Scientist: The target is a PX domain-containing protein from Bilateria: MATKAKQDKIWFFDVTDPQLHPNGFTIYRVTCKVFMINSPESLTETVVWKRYNDFKQLFKAMFSLHRALHRRDKFPEFAKPKVFGIFEESVIEERRQSALRLLRFISEQPHLSNSNVLRKFLEVVLYF

The starting minibinder is: QLPPKPAGYNKATVKLQPTDEDGNRPAEVSIYRSDGTVRTFEGDATKQSTDELIAEAYRRAFQ

Structure prediction before any mutation:
Amino acid sequence: MATKAKQDKIWFFDVTDPQLHPNGFTIYRVTCKVFMINSPESLTETVVWKRYNDFKQLFKAMFSLHRALHRRDKFPEFAKPKVFGIFEESVIEERRQSALRLLRFISEQPHLSNSNVLRKFLEVVLYF
Amino acid sequence: QLPPKPAGYNKATVKLQPTDEDGNRPAEVSIYRSDGTVRTFEGDATKQSTDELIAEAYRRAFQ
Repeated sequence: MATKAKQDKIWFFDVTDPQLHPNGFTIYRVTCKVFMINSPESLTETVVWKRYNDFKQLFKAMFSLHRALHRRDKFPEFAKPKVFGIFEESVIEERRQSALRLLRFISEQPHLSNSNVLRKFLEVVLYF
Repeated sequence: QLPPKPAGYNKATVKLQPTDEDGNRPAEVSIYRSDGTVRTFEGDATKQSTDELIAEAYRRAFQ
């Protein structure tokens, strides 16, 4: 049973620099800065590159966790999958904004930011 | 058009230490390579931005 955790870390996220990957999909630069409230000078910055499917999987896992542990806050909507037009600037920008909104929401919810779901999202070393 | 980065890594970290009395800010930069290995380098965040530190560490990790 999850309890409301005290926020002891400050998280900042940015999603930038969409680029075409050679395998035919867009990748986004995810920048995460985190520090302990009582040690703000000891900051860790993490940069990972992620694609829409990575954000979609993060969204699904976090939505499930949020419903199971904390139900008071409305969970943000996420960009719907598309088969066509995925290289249009409007789709790329919509997905970037949607990923950023999700990560900002996670940063505001200690039960999400302290979760193994976020840790795995930030620590996965991928094969492409 | 192919992306200019990051063919050799999917993750990098920069761990910053407190700024010292001389105004230097020690940084530890790690490049997580796709083969599961990690290369770690030291830097100074007062002299280079975190993006610059990562770019230099990337070049050194893949020389």

All structures and binding changes here are computed from modelled interfaces, rather than measured.

The first variant is K11->R/Q17->R. In the binder's first strand, K11 lies against target T46, V48, L122 and E123 and hydrogen-bonds to the L122 backbone, while loop residue Q17 grazes target E41. Does the binder become less sticky?

Colleague: Yes, it is predicted to be less sticky. R11 hydrogen-bonds to the backbones of both target L122 and E123, but stops packing against T46 and L122. R17 stays marginal. The binder shifts, bringing its Y9 onto target W49 and its S34 onto target F128. Arginine may fit lysine's site poorly, though the two substitutions are not separated.

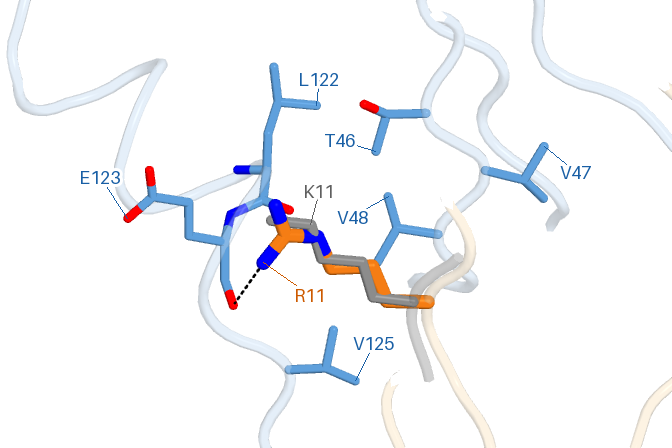
K11->R near target T46, V48, L122 and E123, with the old side chain gray, the new one orange and target residues blue. The close-ups each come from a single predicted structure, whose polar contacts are dashed; only those that persist from model to model count as bonds in the text.

Scientist: Back on the starting design, loop residue P6 rests on target I27 and W49, and binder Y9 brushes that tryptophan. Is P6->D/Y9->V a weaker or stronger partner?

Colleague: Weaker, the prediction suggests. Neither new residue holds a contact, and binder T50 stops packing against target E45. Charged aspartate is probably a poor replacement for a proline ring on this nonpolar patch, and valine has less reach than tyrosine.

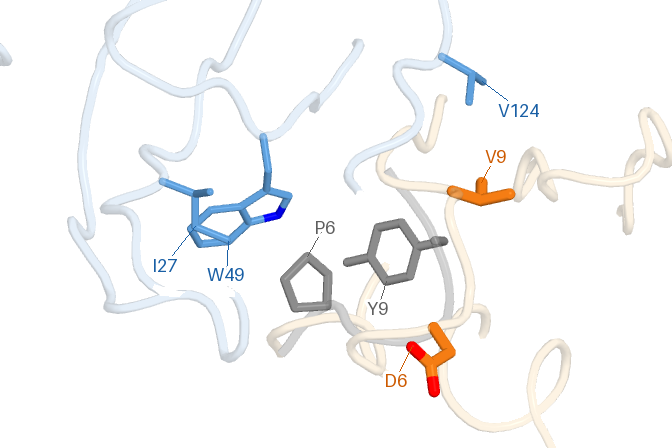
P6->D/Y9->V with target I27, W49 and V124.

Scientist: Binder K15, in the first strand, skims target L43 and T44. D51, in the binder's helix, forms a salt bridge with target R29 but sits near the like-charged target E45. Is complex formation favoured or disfavoured by K15->L/D51->E?

Colleague: Disfavoured, in the model. L15 remains peripheral, and E51 only grazes target R29. Glutamate keeps the charge yet loses the salt bridge, suggesting that side-chain length matters here.

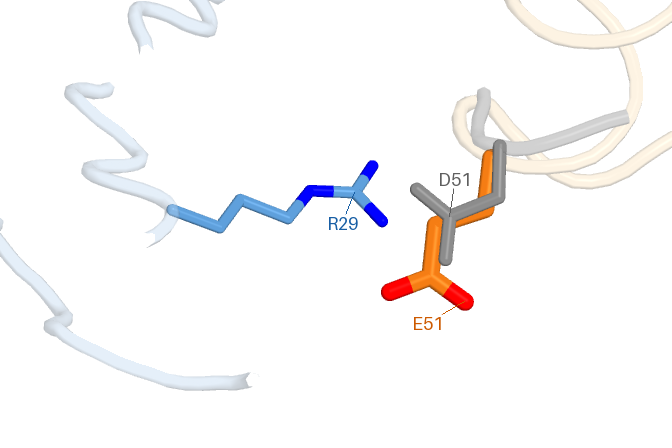
D51->E beside target R29.

Scientist: Binder Q1 has no lasting contact, while A12, in the first strand, pairs its backbone with target V47. Estimate whether Q1->F/A12->L improves, impairs or maintains binding.

Colleague: It likely impairs it, by a large predicted margin. F1 stays free. L12 keeps the backbone hydrogen bond and packs against target V47, but the binder's helix loses its packing from T50 to target E45 and from I54 to V47. Leucine may be crowding the helix away.

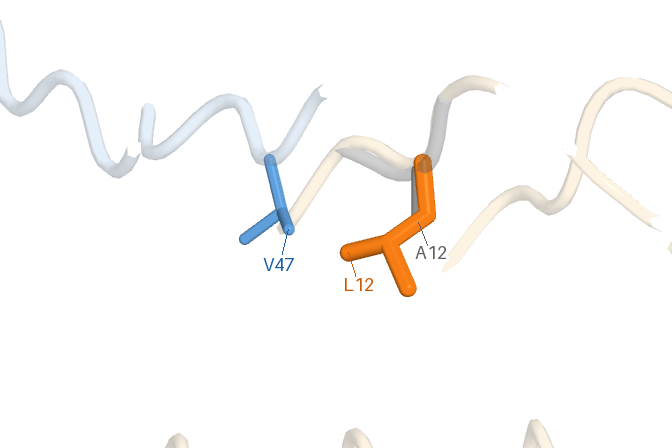
A12->L beside target V47.

Scientist: In the binder's opening loop, P4 leans on target Q19, and N10 shares a backbone hydrogen bond with target W49. Should I expect P4->E/N10->S to leave binding intact, or change it?

Colleague: Expect a change for the worse. E4 finds no stable partner, and S10 loses the hydrogen bond, only brushing target V47, V48 and W49. Serine has the same backbone groups as asparagine, so the loss may reflect an altered loop shape.

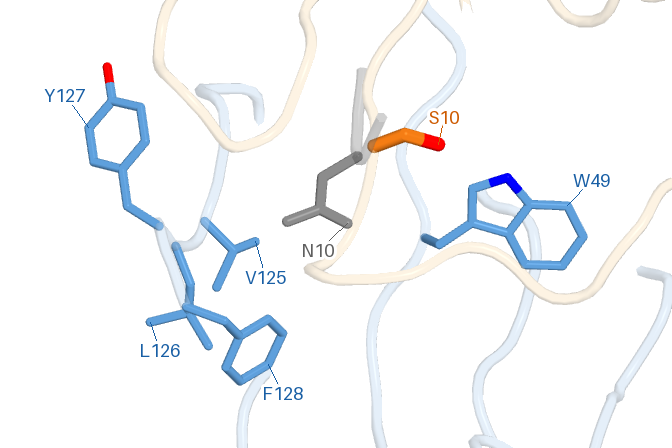
N10->S with target W49 and V125 through F128.

Scientist: Binder L16 pairs its strand backbone with target L43, and helix residue T50 both touches and hydrogen-bonds to target E45. Is L16->R/T50->I going to bind worse?

Colleague: Yes, much worse, by prediction. R16 retains the backbone bond and packs against target L43. I50 still touches target E45 but has no hydroxyl to offer it. Leaving that carboxylate against a nonpolar group is plausibly costly, though the arginine may contribute too.

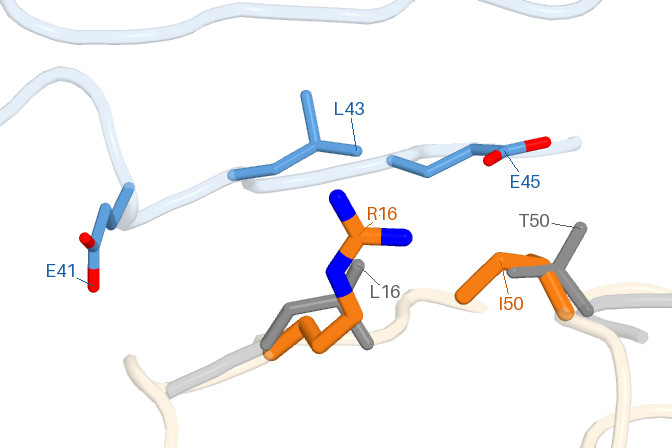
L16->R/T50->I with target E41, L43 and E45.

Scientist: P4->Q/T13->K replaces the binder proline on target Q19 and the strand threonine on target T46. Does the binder become less sticky?

Colleague: Yes, the modelled stickiness drops. Q4 makes no lasting contact, and K13 lies against target T44 instead, while binder Y9 settles on target W49. Both replacements of P4 lose its contact, hinting that the rigid ring helps position the loop, although neither comes alone.

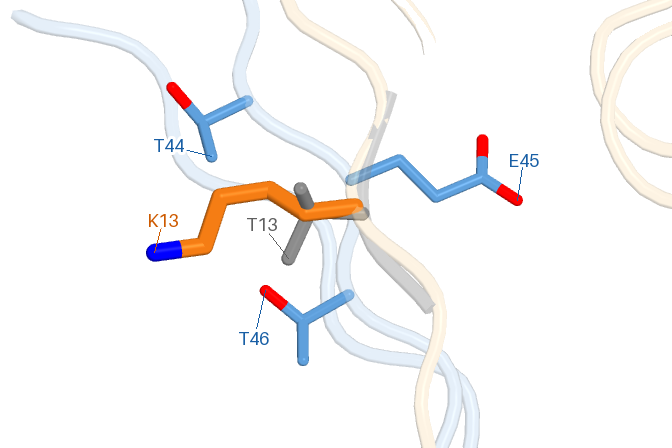
T13->K with target T44, E45 and T46.

Scientist: Binder L2 has no regular contact, while I54 reaches from the helix to target V47. Does L2->F/I54->G make a weaker or stronger partner?

Colleague: A far weaker one, in the prediction, with no reliable placement on the target. Glycine removes the nonpolar side chain covering target V47 and tends to destabilize helices, so it is the likelier culprit.

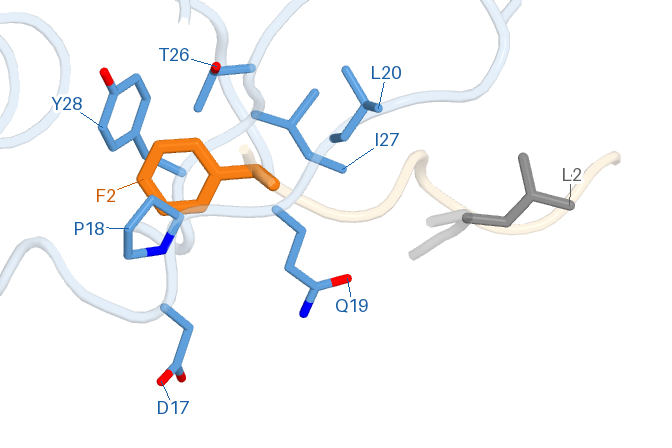
L2->F, overlaid on the earlier design's pose, near target Q19, L20 and I27.

Scientist: Binder K15 lightly touches target L43 and T44, and binder L16 bonds to the L43 backbone. Does K15->Y/L16->Y favour or disfavour the complex?

Colleague: It is computed to disfavour it. Y15 meets target S42, Y16 keeps the backbone bond and packs against target L43, and binder Y9 gains target W49. Binder D51 is also no longer close to target E45. These apparently helpful changes do not explain the result.

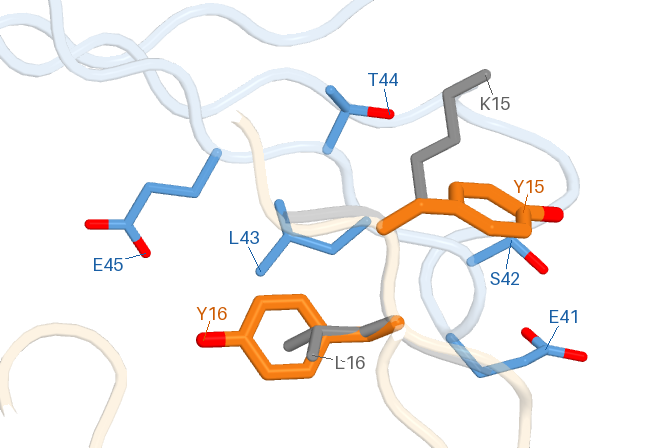
K15->Y/L16->Y along target E41 through E45.

Scientist: Neither Q1 nor L2, at the binder's tip, holds on to the target. What is your estimate for Q1->E/L2->F: binding improved, impaired or maintained?

Colleague: Likely impaired, according to the model. Neither new residue engages the target either, so the contacts offer no explanation.

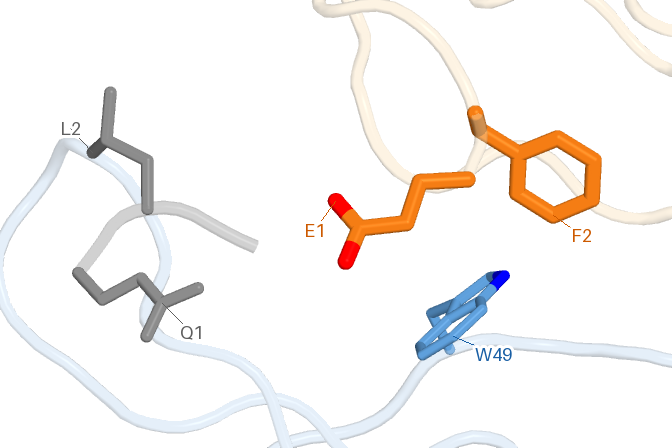
Q1->E/L2->F with target W49, the old binder overlaid on the new pose.

Scientist: Binder P6 covers target I27 and W49, and binder D51 pairs with target R29. Should P6->V/D51->Y leave binding intact, or change it?

Colleague: The prediction changes greatly for the worse, and the binder's position becomes uncertain. Tyrosine cannot form the salt bridge, and valine lacks proline's constraint on the loop. Either could contribute.

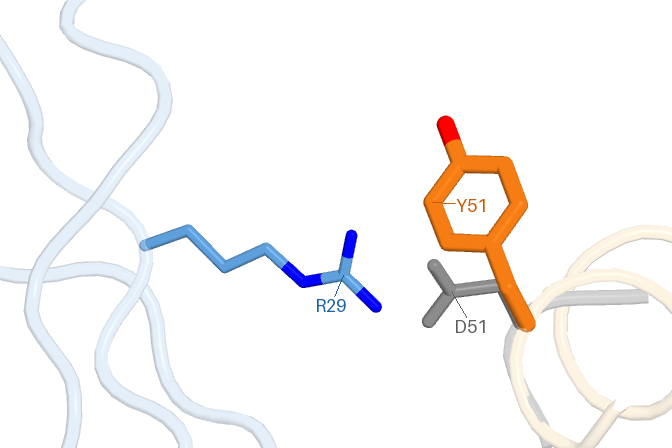
D51->Y, overlaid on the earlier design's pose, beside target R29.

Scientist: Binder loop residue A7 has no stable contact, whereas A12 bonds to the backbone of target V47. Is A7->R/A12->P going to bind worse?

Colleague: Yes, predicted binding is far worse, and no dependable arrangement emerges. Proline lacks the amide hydrogen used in strand pairing and fits poorly within a strand, so it probably disrupts the pairing with the target.

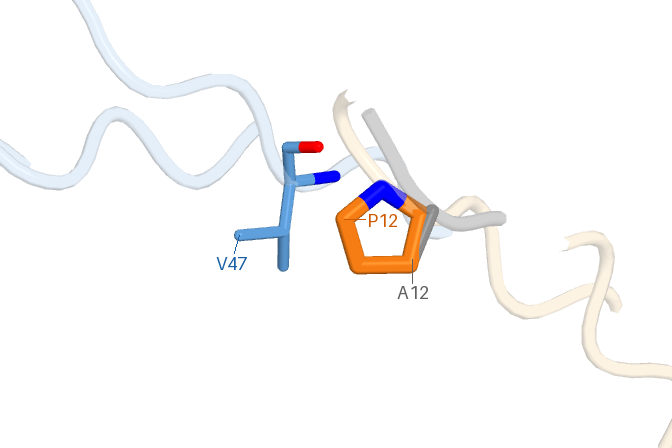
A12->P, overlaid on the earlier design's pose, beside target V47.

Scientist: P6->L/A12->V again alters the binder residue on target I27 and W49 and the one paired with target V47. Does the binder become less sticky?

Colleague: No, about equally sticky in the model, so the starting sequence remains the best design so far. L6 keeps target I27, V12 both bonds to and packs against target V47, and binder S34 gains target L126. Binder T50 and I54 lose their packing, just as with A12->L, so that loss alone cannot explain the earlier large drop. Smaller, strand-friendly valine may be easier to accommodate, or the other changes may compensate.

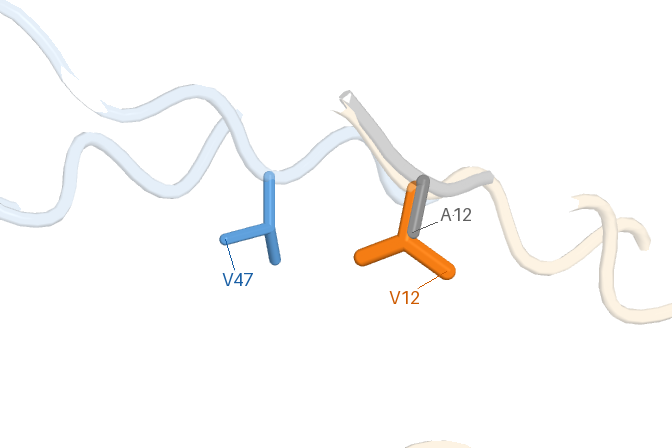
A12->V beside target V47.

Scientist: In separate binder loops, K5 grazes target Q19 and I27, and S34 grazes target L126. Is K5->Y/S34->W a weaker or stronger partner?

Colleague: Stronger, it appears from the prediction, and it becomes the best design so far. Y5 lies against target H21, I27 and W49, while W34 rests on target L126. The aromatic rings probably turn glancing contacts into useful burial of nonpolar surface, though their separate shares are unknown.

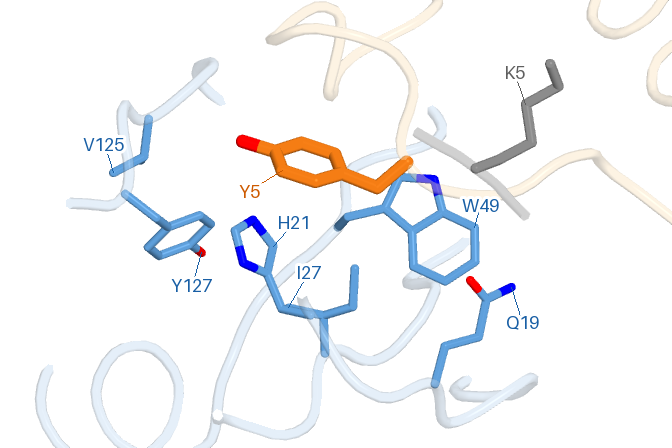
K5->Y with target Q19, H21, I27 and W49.

Scientist: With Y5 and W34 carried forward, binder K11 touches target T46, V48, L122, E123 and V124 and still bonds to the L122 backbone. W34 sits on target L126. Is complex formation favoured or disfavoured by K11->Q/W34->S?

Colleague: Strongly disfavoured, by prediction, with no trustworthy pose. Serine gives up the tryptophan's broad surface, and shorter, uncharged glutamine may not reach the backbone that lysine holds. The starting design docks with S34, which casts suspicion on Q11.

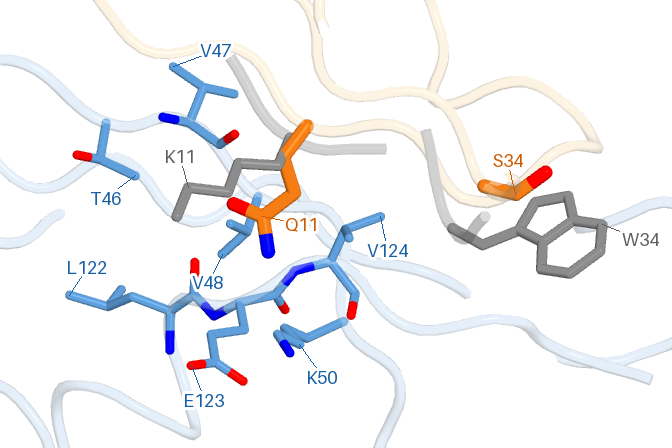
K11->Q/W34->S, overlaid on the earlier design's pose, with target T46, V48 and L122 through V124.

Scientist: K11->I/A12->F replaces that same lysine and the binder alanine paired with target V47. Would you estimate that it improves, impairs or maintains binding?

Colleague: It is expected to impair binding severely, and the binder cannot be placed with confidence. Isoleucine cannot make lysine's side-chain hydrogen bond, and phenylalanine may be too bulky beside target V47.

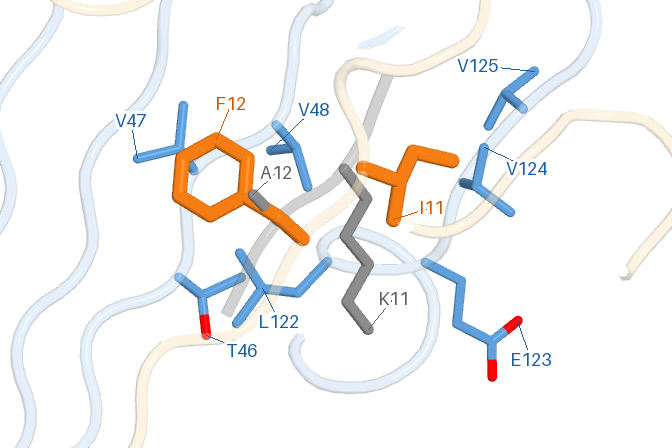
K11->I/A12->F, overlaid on the earlier design's pose, with target T46, V47, V48 and L122.

Scientist: Binder K11 and T13 both touch target T46, with the lysine also reaching target L122. Should I expect K11->Q/T13->I to preserve binding, or change it?

Colleague: Expect a large change for the worse. No convincing pose is available to read contacts from. Isoleucine keeps threonine's branched shape but drops its hydroxyl. Loss of K11 is the recurring suspect, though it is never isolated.

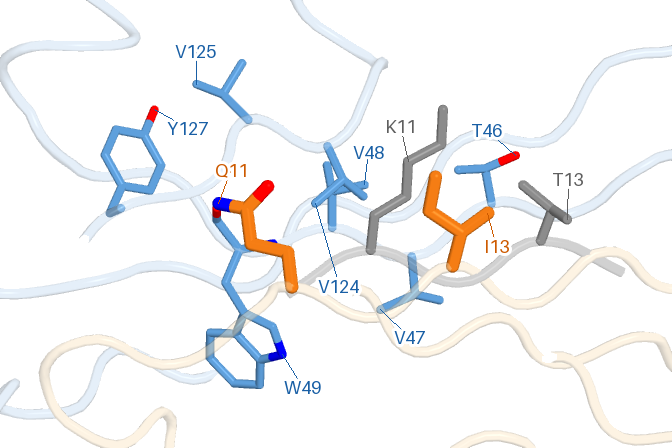
K11->Q/T13->I with target T46 through W49 and V124.

Scientist: Binder A12 pairs with target V47, and R33, in the binder's second strand, just reaches target V124. Will A12->P/R33->N bind worse?

Colleague: Yes, far worse in the model, again without a well-defined complex. Both variants containing P12 fare this way despite different accompanying substitutions, which strengthens the inference that proline breaks the strand pairing.

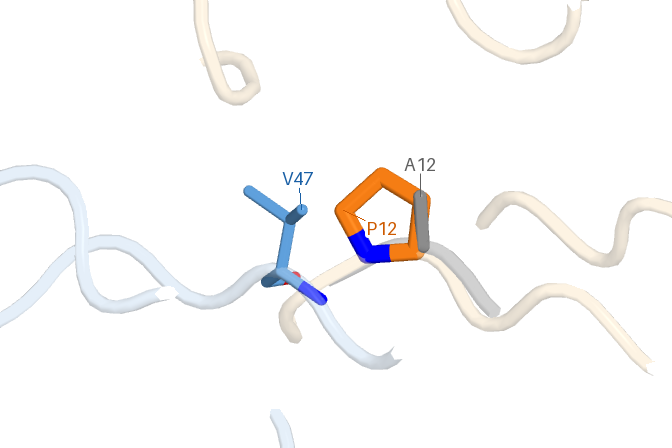
A12->P next to target V47, with the variant superimposed on the earlier design's pose.

Scientist: In the loops of the best design so far, P3 has no persistent contact and P18 only brushes target E41. With P3->L/P18->A, does the binder become less sticky?

Colleague: No, it is predicted to become much stickier, and both substitutions are kept. L3 packs against target H21 and P22, and A18 against target E41. Binder Y5 gives up target H21 and I27, but binder P4 picks up I27. Binder N10 adds a hydrogen bond to the target W49 backbone and contact with target V125. Leucine's nonpolar reach and the removal of proline constraints may let the loops settle more closely, but neither substitution can take sole credit.

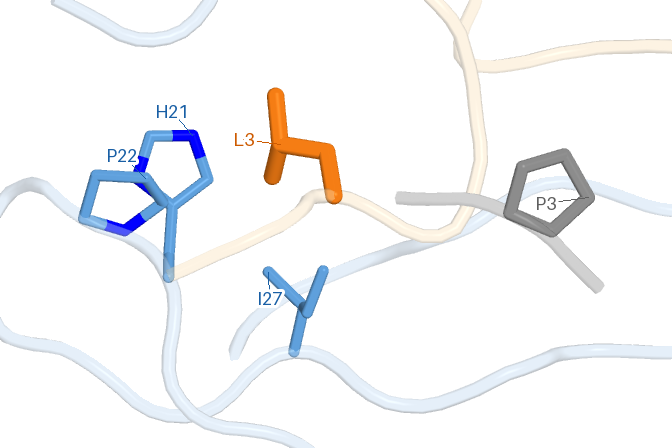
P3->L with target H21, P22 and I27, the old binder overlaid on the new pose.

Scientist: Which design is best overall?

Colleague: The one carrying P3->L/K5->Y/P18->A/S34->W, which has a confidently modelled interface and far better predicted binding than the start: QLLPYPAGYNKATVKLQATDEDGNRPAEVSIYRWDGTVRTFEGDATKQSTDELIAEAYRRAFQ

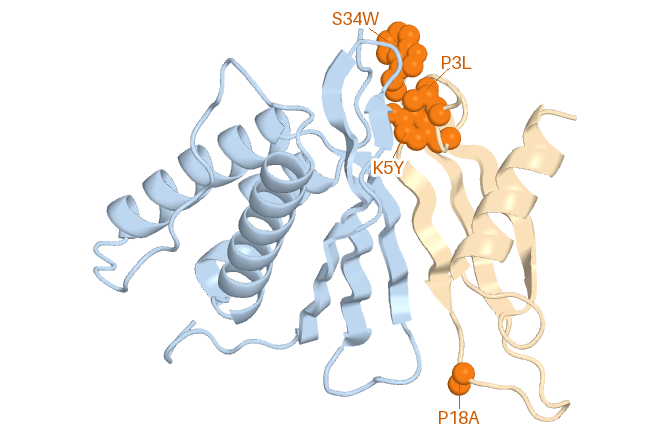
The final complex, with the target pale blue, the binder pale orange and the side chains of P3->L/K5->Y/P18->A/S34->W as orange spheres.

Scientist: What does this target want from a binder?

Colleague: The predictions favour a strand laid along the target's own, with the backbones of binder N10, A12, V14 and L16 bonded to target W49, V47, E45 and L43, respectively. They favour lysine at binder position 11, reaching the target L122 backbone, and a small residue at 12. From the binder's helix, they favour the T50 hydroxyl at target E45, the short acidic D51 at target R29, and nonpolar I54 on target V47.

The predicted gains come in pairs around that core. Aromatic Y5 and W34 on the binder cover target W49 and L126, while its L3 meets target H21 and P22 and its small A18 meets target E41. Binder P4, on target Q19, I27 and W49, appears worth keeping, as does a nonpolar residue at binder position 6.

The predictions argue against proline or bulky side chains at binder position 12, replacing K11, and stripping the helix of its hydroxyl, salt bridge or isoleucine. Because every variant carries two substitutions, each preference at a single position remains an inference.